The target was the methylated-DNA--protein-cysteine methyltransferase of Methanocaldococcus jannaschii.

Target sequence: MIIQIEEYFIGMIFKGNQLVRNTIPLRREEIFNFMDGEVVSNPEDEHLKVAEIILKLYFAEIDDKKVRELISYKLEVPEFTKKVLDIVKDIEFGKTLTYGDIAKKLNTSPRAVGMALKRNPLPLIIPCHRVVAKNSLGGYSYGLDKKKFILERERLNMVSFKFNKVY

Starting minibinder sequence: MKKEKGVEVLREEFERTEENGIIIESLKQFIRKDGKLYLRTKQILTNKKGKKNVVYSTKLLAQ

Computed backbone of the complex, before any changes:
Amino acid sequence: MIIQIEEYFIGMIFKGNQLVRNTIPLRREEIFNFMDGEVVSNPEDEHLKVAEIILKLYFAEIDDKKVRELISYKLEVPEFTKKVLDIVKDIEFGKTLTYGDIAKKLNTSPRAVGMALKRNPLPLIIPCHRVVAKNSLGGYSYGLDKKKFILERERLNMVSFKFNKVY
Amino acid sequence: MKKEKGVEVLREEFERTEENGIIIESLKQFIRKDGKLYLRTKQILTNKKGKKNVVYSTKLLAQ
Repeated sequence: MIIQIEEYFIGMIFKGNQLVRNTIPLRREEIFNFMDGEVVSNPEDEHLKVAEIILKLYFAEIDDKKVRELISYKLEVPEFTKKVLDIVKDIEFGKTLTYGDIAKKLNTSPRAVGMALKRNPLPLIIPCHRVVAKNSLGGYSYGLDKKKFILERERLNMVSFKFNKVY
Repeated sequence: MKKEKGVEVLREEFERTEENGIIIESLKQFIRKDGKLYLRTKQILTNKKGKKNVVYSTKLLAQ
């Protein structure tokens, strides 16, 4: 299903009540690349809430660890990709790791880590944008402009969180 | 007319527009839910290649 909130379009695929795939918030032209696997009826309140949460994550207004406790989701990926994404879940808000850092933890190559990160079906919820190269942003499925935006928002809101201690 | 629990449809409007080669067919429903007024929209977007997307939105109008 695709839900519009203001100028943003958010693609989501559910199996039952479990989120299995989402996009980041996108422009109208960009959302045509999203394939909805099934025809759905009108969104329920739960679907609208998940879309709002994804928008808040994009603006770094909520903590992804809290989101993973609040929403029902299922991670359907190959074993190696799951191992990479489990490490990514532990990268704290406003922090980064490199592809090399993760590769060392898993005894693999940085290129294999990068390929696994491209398979992340739950961007923002699982914060793959927090994985960067040593001297660059690296890559991002939605483009480096969006990766840069998300990271800059997290850094700004980390300072706000430090002064106003929010859960 | 299909009935939806806890939702009263007050008015419906259909609109067809075109922007930048995208055809936009909108069903706008003015609804009352939990004592509040919303504009609920279902849109069918068709791009120049004929690809279709169904888009939903809901906006609080007034209490």

All structures and changes in binding were predicted computationally, not measured in the laboratory.

Next to the starting design, the N20D/L27N/D34K/N53F variant was predicted to bind the target about equally well. Binder N53, on strand 4, had rested against target I2 and F32, and the larger phenylalanine also reached I31, M35, D36 and G37. The other substituted positions made no stable target contact before or after. The wider footprint brought no evident net benefit, and the starting design was retained.

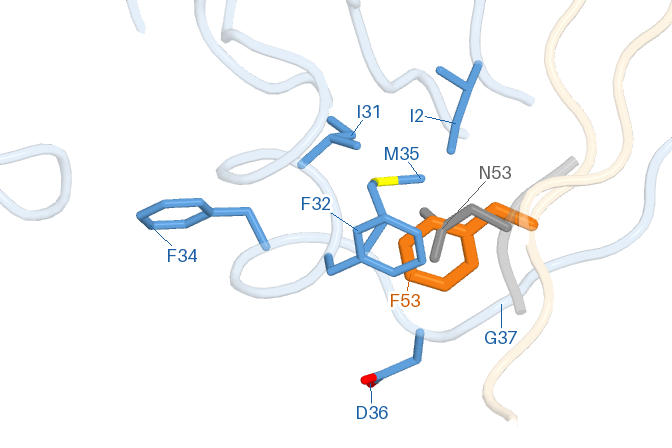
Binder substitution N53F, with the old side chain in gray, the new one in orange, and target I2, I31, F32, F34, M35, D36 and G37 in blue. Only one of the repeated predictions is pictured each time, with dashes for its possible hydrogen bonds; the text follows the consensus of the predictions, so the two can differ.

The V54L variant was predicted to bind less tightly than the best design so far. On binder strand 4, V54 had only grazed target I2, whereas leucine packed against target V40. Although other contacts also formed, binder I22 lost its contact with target F32, which may have outweighed the gains. Valine was kept.

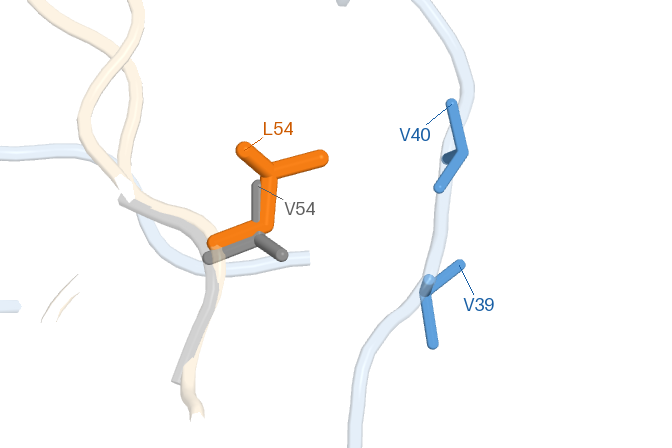
Binder substitution V54L with target V39 and V40.

With V55R introduced, binding was expected to fall far below that of the best design so far. Binder V55, on strand 4, had packed against target I2, Q4 and F9, and the arginine variant could not be placed reliably. This largely nonpolar patch probably could not accommodate a long, charged side chain. The substitution was discarded.

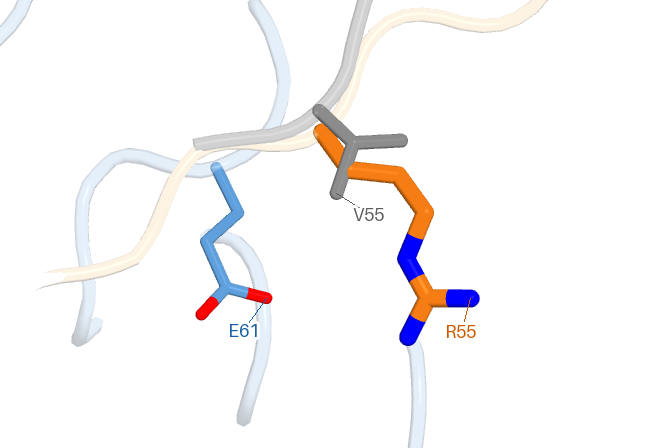
Binder substitution V55R with target E61, the old binder superimposed on the new pose.

Compared with the best design so far, the I22W/N47W/K51W/Y56L variant was predicted to bind far worse and was dropped. Binder I22, N47 and K51 had all touched target F32, while binder Y56 had lain against target N42 and P43. No dependable binding mode emerged afterward. Tryptophans may have overcrowded F32, but their effect could not be separated from the loss of the tyrosine ring.

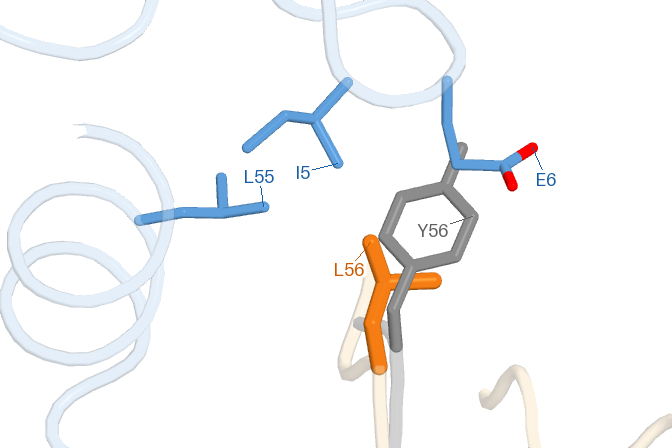
Binder substitution Y56L with target I5, E6 and L55, the old binder superimposed on the new pose.

The I24V/Q43R/L45I/Y56E variant was computed to bind much less tightly than the best design so far. Binder I24 and Q43 had only brushed target R28 and Q4, respectively, but binder L45 had packed against target R28 and F32. The new placement was uncertain. Altered branching at binder position 45, or a charge replacing the ring beside target P43, could have disrupted packing. None of the substitutions was kept.

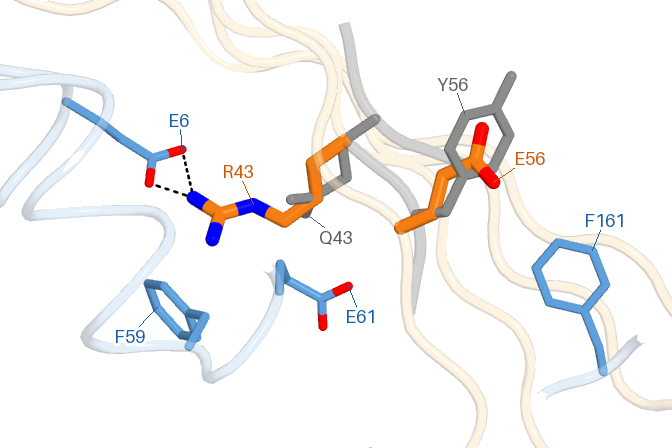
Binder substitutions Y56E and Q43R with target E6, F59, E61 and F161, the old binder superimposed on the new pose.

Once Y56F was introduced, binding was expected to increase slightly relative to the best design so far. Binder residue 56 kept its backbone hydrogen bonds to the target strand at I2 and Q4, and its packing extended from target N42 and P43 to V39 and S41. Removing the hydroxyl may have let the ring settle a little differently against this loop. Y56F was carried forward.

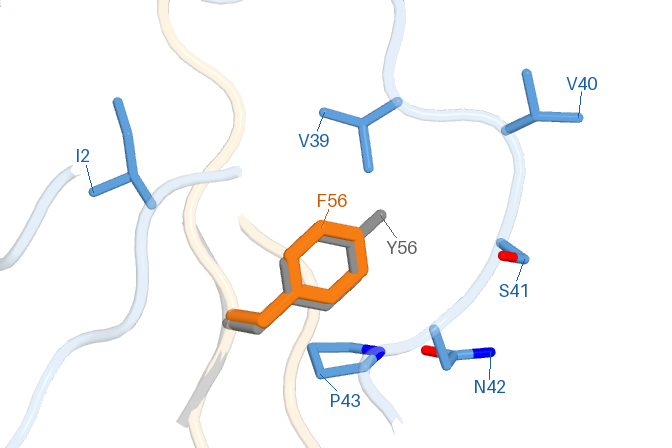
Binder substitution Y56F with target I2, V39, V40, S41, N42 and P43.

Next to the best design so far, the F56H variant was predicted to bind about equally well. Histidine preserved the backbone pairing and the packing against target N42 and P43, though not against V39 and S41. A smaller, more polar ring thus appeared adequate here, but phenylalanine was retained.

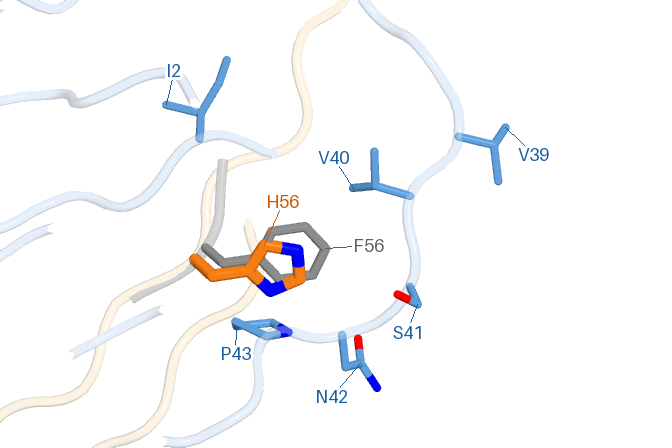
Binder substitution F56H with target I2, V39, V40, S41, N42 and P43.

The N47F variant was predicted to bind less tightly than the best design so far and was set aside. Both side chains at this strand 3 position touched target F32, but the binder shifted. Despite new contacts with target D36 and G37, binder E19 lost its salt bridge to target R28, and binder I22 separated from target R28 and F32. The bulkier ring probably displaced the binder from this target helix.

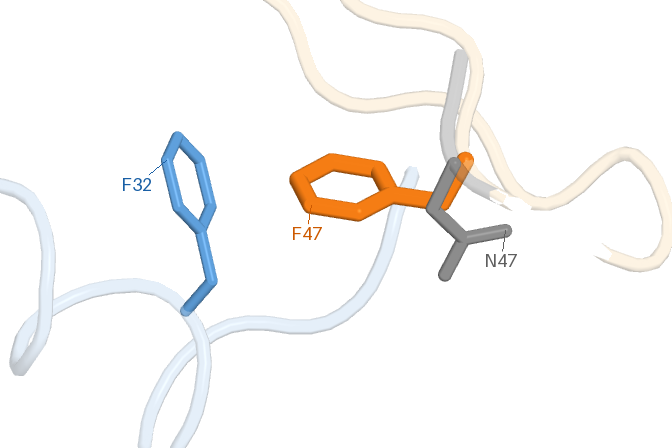
Binder substitution N47F with target F32, the old binder superimposed on the new pose.

With E4L, binding was expected to rise slightly above that of the best design so far. Binder E4, in helix 1, had made marginal contact with target N42, and leucine had no lasting target contact. Elsewhere, binder I22 gained packing against target E29. The contacts did not clearly explain the small gain, but E4L was carried forward.

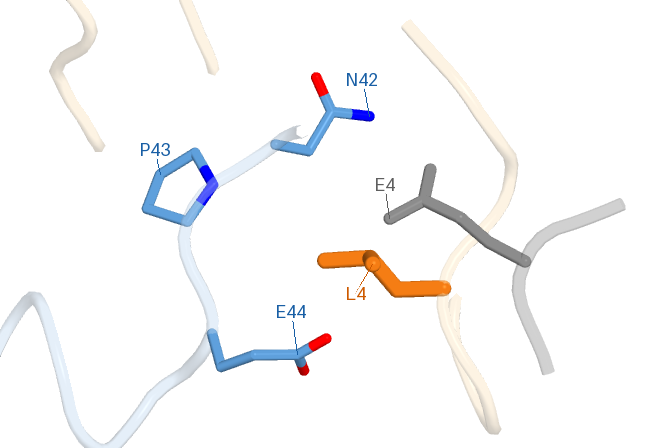
Binder substitution E4L with target N42, P43 and E44.

Against the best design so far, the K52I variant was predicted to bind worse. Either side chain only skimmed target F32, D36 and G37, with isoleucine also approaching E38. However, neighboring binder K51 lost its hydrogen bond to the backbone of target F32, suggesting that the branched residue disturbed this part of strand 4. Lysine was kept.

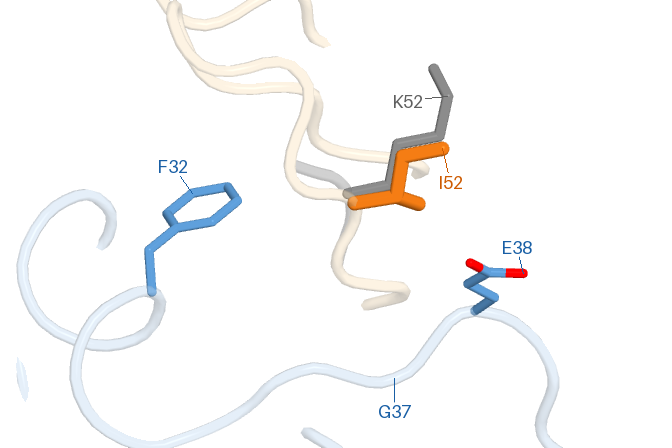
Binder substitution K52I with target F32, G37 and E38.

The L45M/N47F/F56M variant was modeled as binding less tightly than the best design so far and was not adopted. Binder residues 45 and 47 still touched target F32, but residue 45 lost target R28. Binder M56 kept its backbone pairing and contact with target P43, exchanging V40 and N42 for I3 and E44. The binder shifted, and its E19 and I22 parted from target R28, as with N47F alone, so that substitution may have contributed.

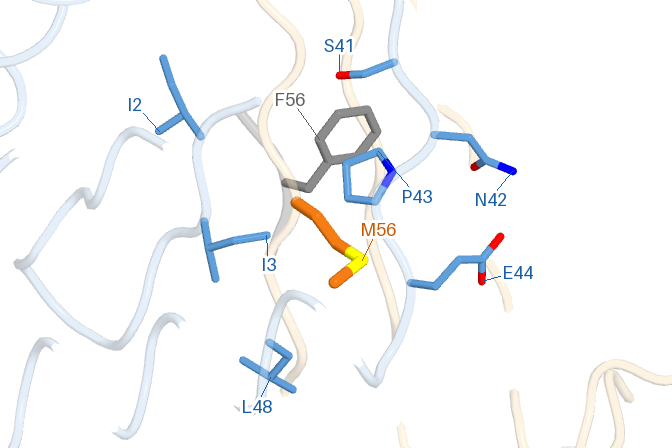
Binder substitution F56M with target I2, I3, S41, N42, P43, E44 and L48.

Once L4E, D34K and F56H were combined, binding was expected to stay level with the best design so far. Binder E4 formed a hydrogen bond to target N42, binder H56 bonded to the backbone of target V39 and S41, and binder K34 grazed target D45. Meanwhile, binder V55 lost its packing against target Q4. The new polar contacts may have done little more than repay the cost of displacing water, and the variant was not kept.

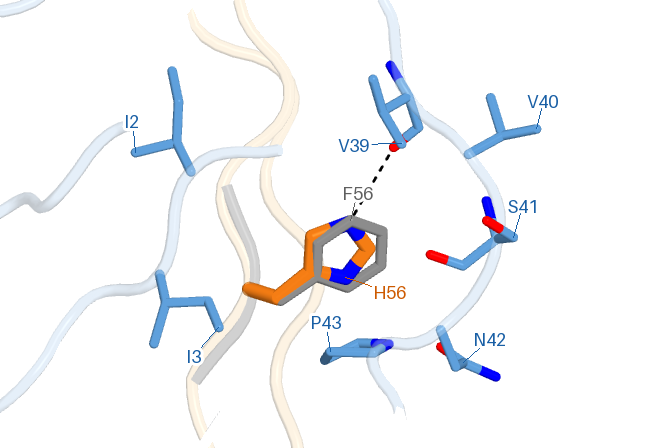
Binder substitution F56H with target I2, I3, V39, V40, S41, N42 and P43.

Next to the best design so far, the F56Y variant was predicted to bind about equally well. Tyrosine kept the backbone pairing and the packing against target V40, N42 and P43, and added a hydrogen bond to N42. Together with the slight gain from Y56F earlier, this suggested that little separated the two rings. Phenylalanine remained in place.

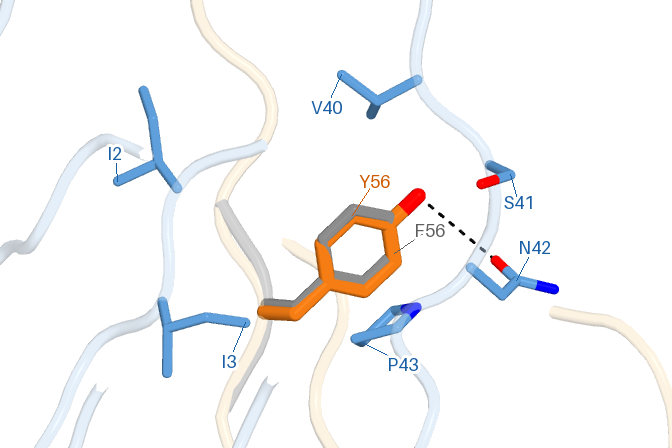
Binder substitution F56Y with target I2, I3, V40, S41, N42 and P43.

The I24W/V54F/F56N variant was predicted to bind far less tightly than the best design so far and was discarded. Binder I24 had rested on target R28, and binder V54 had lightly touched target I2, G37 and E38. The variant had no reliable position on the target. Added bulk at these sites, loss of the ring at binder position 56, or both may have been responsible.

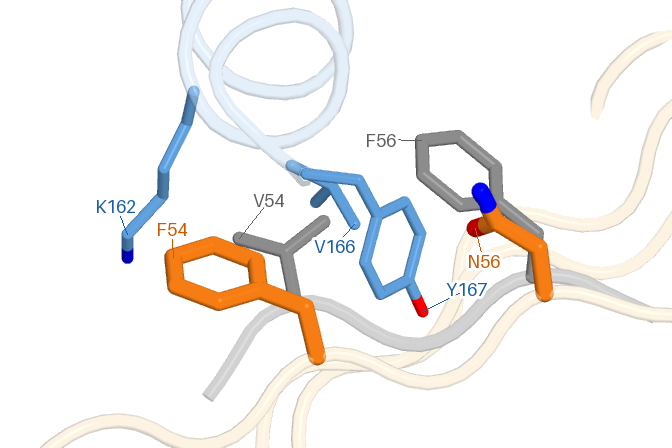
Binder substitutions F56N and V54F with target K162, V166 and Y167, the old binder superimposed on the new pose.

With E13L, N53I and F56H together, binding was expected to increase relative to the best design so far, and all were carried forward. Binder position 13 had no stable target contact in either form. Binder I53 met target I2 and F32, as asparagine had, while binder H56 kept the strand pairing, touched target P43 and hydrogen-bonded to the backbone of target V39. Because F56H had earlier been neutral, a better hydrophobic match at position 53 was a plausible explanation, although no variant isolated it.

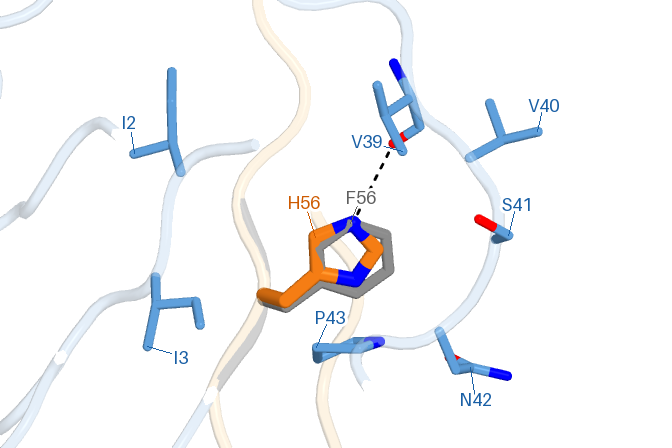
Binder substitution F56H with target I2, I3, V39, V40, S41, N42 and P43.

Compared with the best design so far, the K42R variant was predicted to bind about equally well. On binder strand 3, arginine preserved lysine's hydrogen bond to the backbone of target V40 and added packing against that residue, while binder V54 lost its packing against target V39. These changes may have offset each other, and the variant was not adopted.

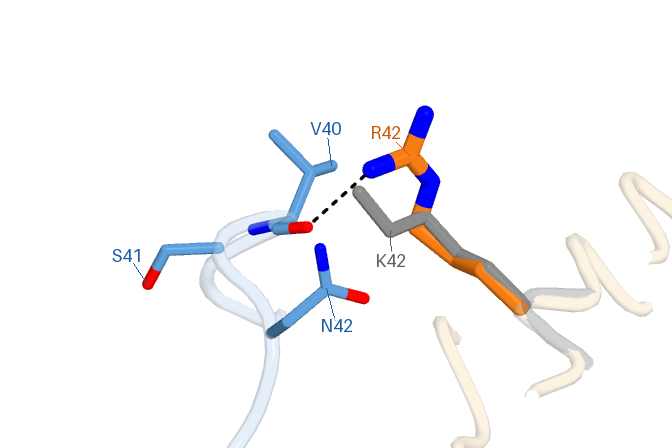
Binder substitution K42R with target V40, S41 and N42.

The L4E/K42R/Q43T/T58Q variant was predicted to bind more tightly than the best design so far and replaced it. Binder Q58, on strand 4, packed against target L48, which threonine had scarcely reached. Binder E4 grazed target N42, binder R42 lacked the earlier hydrogen bond to target V40, and binder T43 lost a faint contact with target Q4. The longer reach of glutamine may have helped, but the gain could not be assigned to any one substitution.

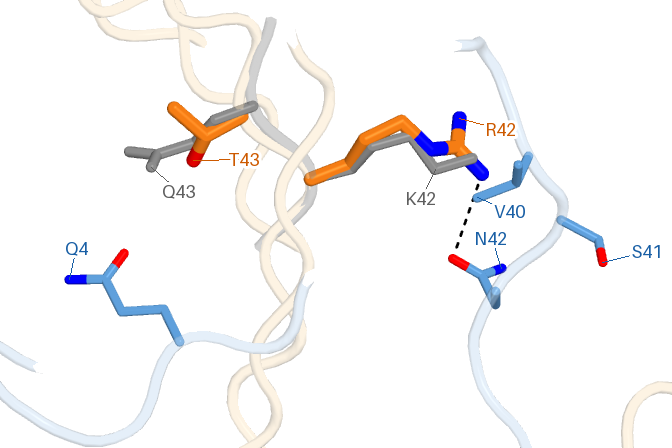
Binder substitutions K42R and Q43T with target Q4, V40, S41 and N42.

Once I53N, H56F and Q58V were introduced, binding was expected to decrease relative to the best design so far. Binder N53 still touched target I2 and F32 but no longer G37, and binder K51 lost its hydrogen bond to target M35 and salt bridge to target D36. Binder F56 spread over the target loop from V39 to P43, and binder V58 still met target L48. Returning a polar residue to position 53 may have loosened its surroundings, though this was not tested alone. The variant was dropped.

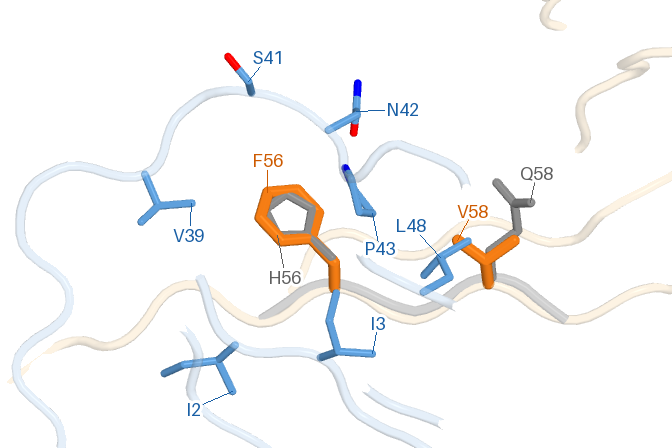
Binder substitutions H56F and Q58V with target I2, I3, V39, S41, N42, P43 and L48.

Next to the best design so far, the K33R/N47L/V55I/Q58Y variant was predicted to bind far worse and was not kept. The substitutions involved the salt bridge from binder K33 to target D45 and the packing against target F32, the I2/Q4/F9 patch and L48. Larger side chains may have crowded these sites, but the new complex was too uncertain to identify a cause.

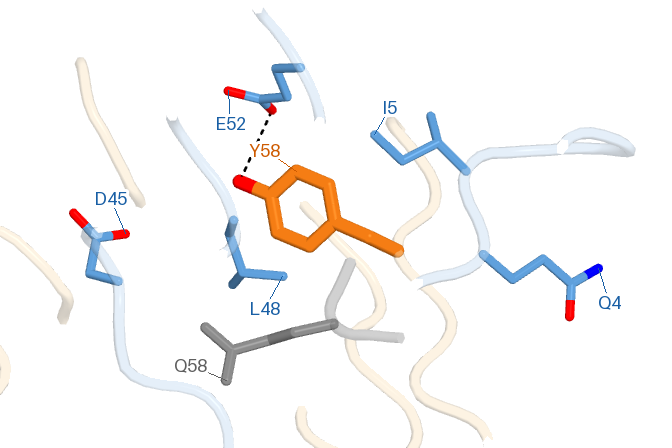
Binder substitution Q58Y with target Q4, I5, D45, L48 and E52, the old binder superimposed on the new pose.

The best design overall carried E13L, K42R, Q43T, N53I, Y56H and T58Q, with position 4 restored to glutamate. It was predicted to bind far better than the starting design, with a confidently modeled interface.

Final binder sequence: MKKEKGVEVLRELFERTEENGIIIESLKQFIRKDGKLYLRTRTILTNKKGKKIVVHSQKLLAQ

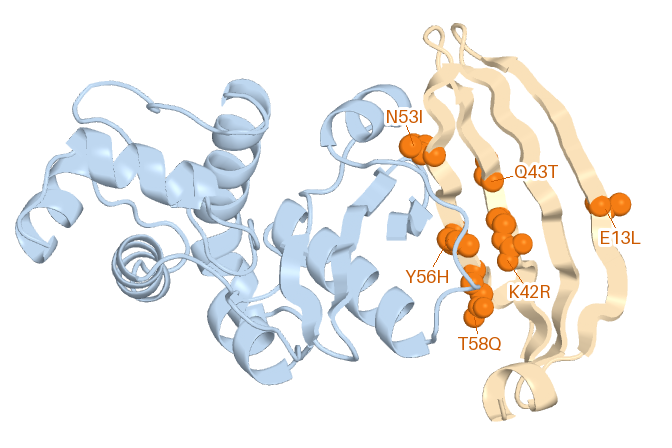
The final complex, with the target in pale blue, the binder in pale orange, and side chains that differ from the start as orange spheres.

Overall, the predictions favored a binder whose strand 4 paired with target I2 and Q4 through the backbone of residue 56. A ring at that position suited the target loop around P43, with histidine, phenylalanine and tyrosine performing similarly. Nonaromatic replacements appeared only in poorer variants, always alongside other substitutions. On the same binder strand, the favored design had compact valines at 54 and 55, the latter against target I2, Q4 and F9, and kept lysine at 52. It also had hydrophobic isoleucine at 53 against target I2 and F32, and glutamine at 58 reaching target L48, both supported only by combined substitutions.

Around target R28 and F32, the predictions favored retaining the binder's aliphatic I22, I24 and L45 and its small N47. Salt bridges from binder E19, K33 and K51 to target R28, D45 and D36, respectively, completed the interface. The clearest substitutions to avoid were arginine at binder position 55, phenylalanine at 47, leucine at 54 and isoleucine at 52. Enlarging several interface residues at once was also disfavored, and extra contacts alone did not reliably improve predicted binding.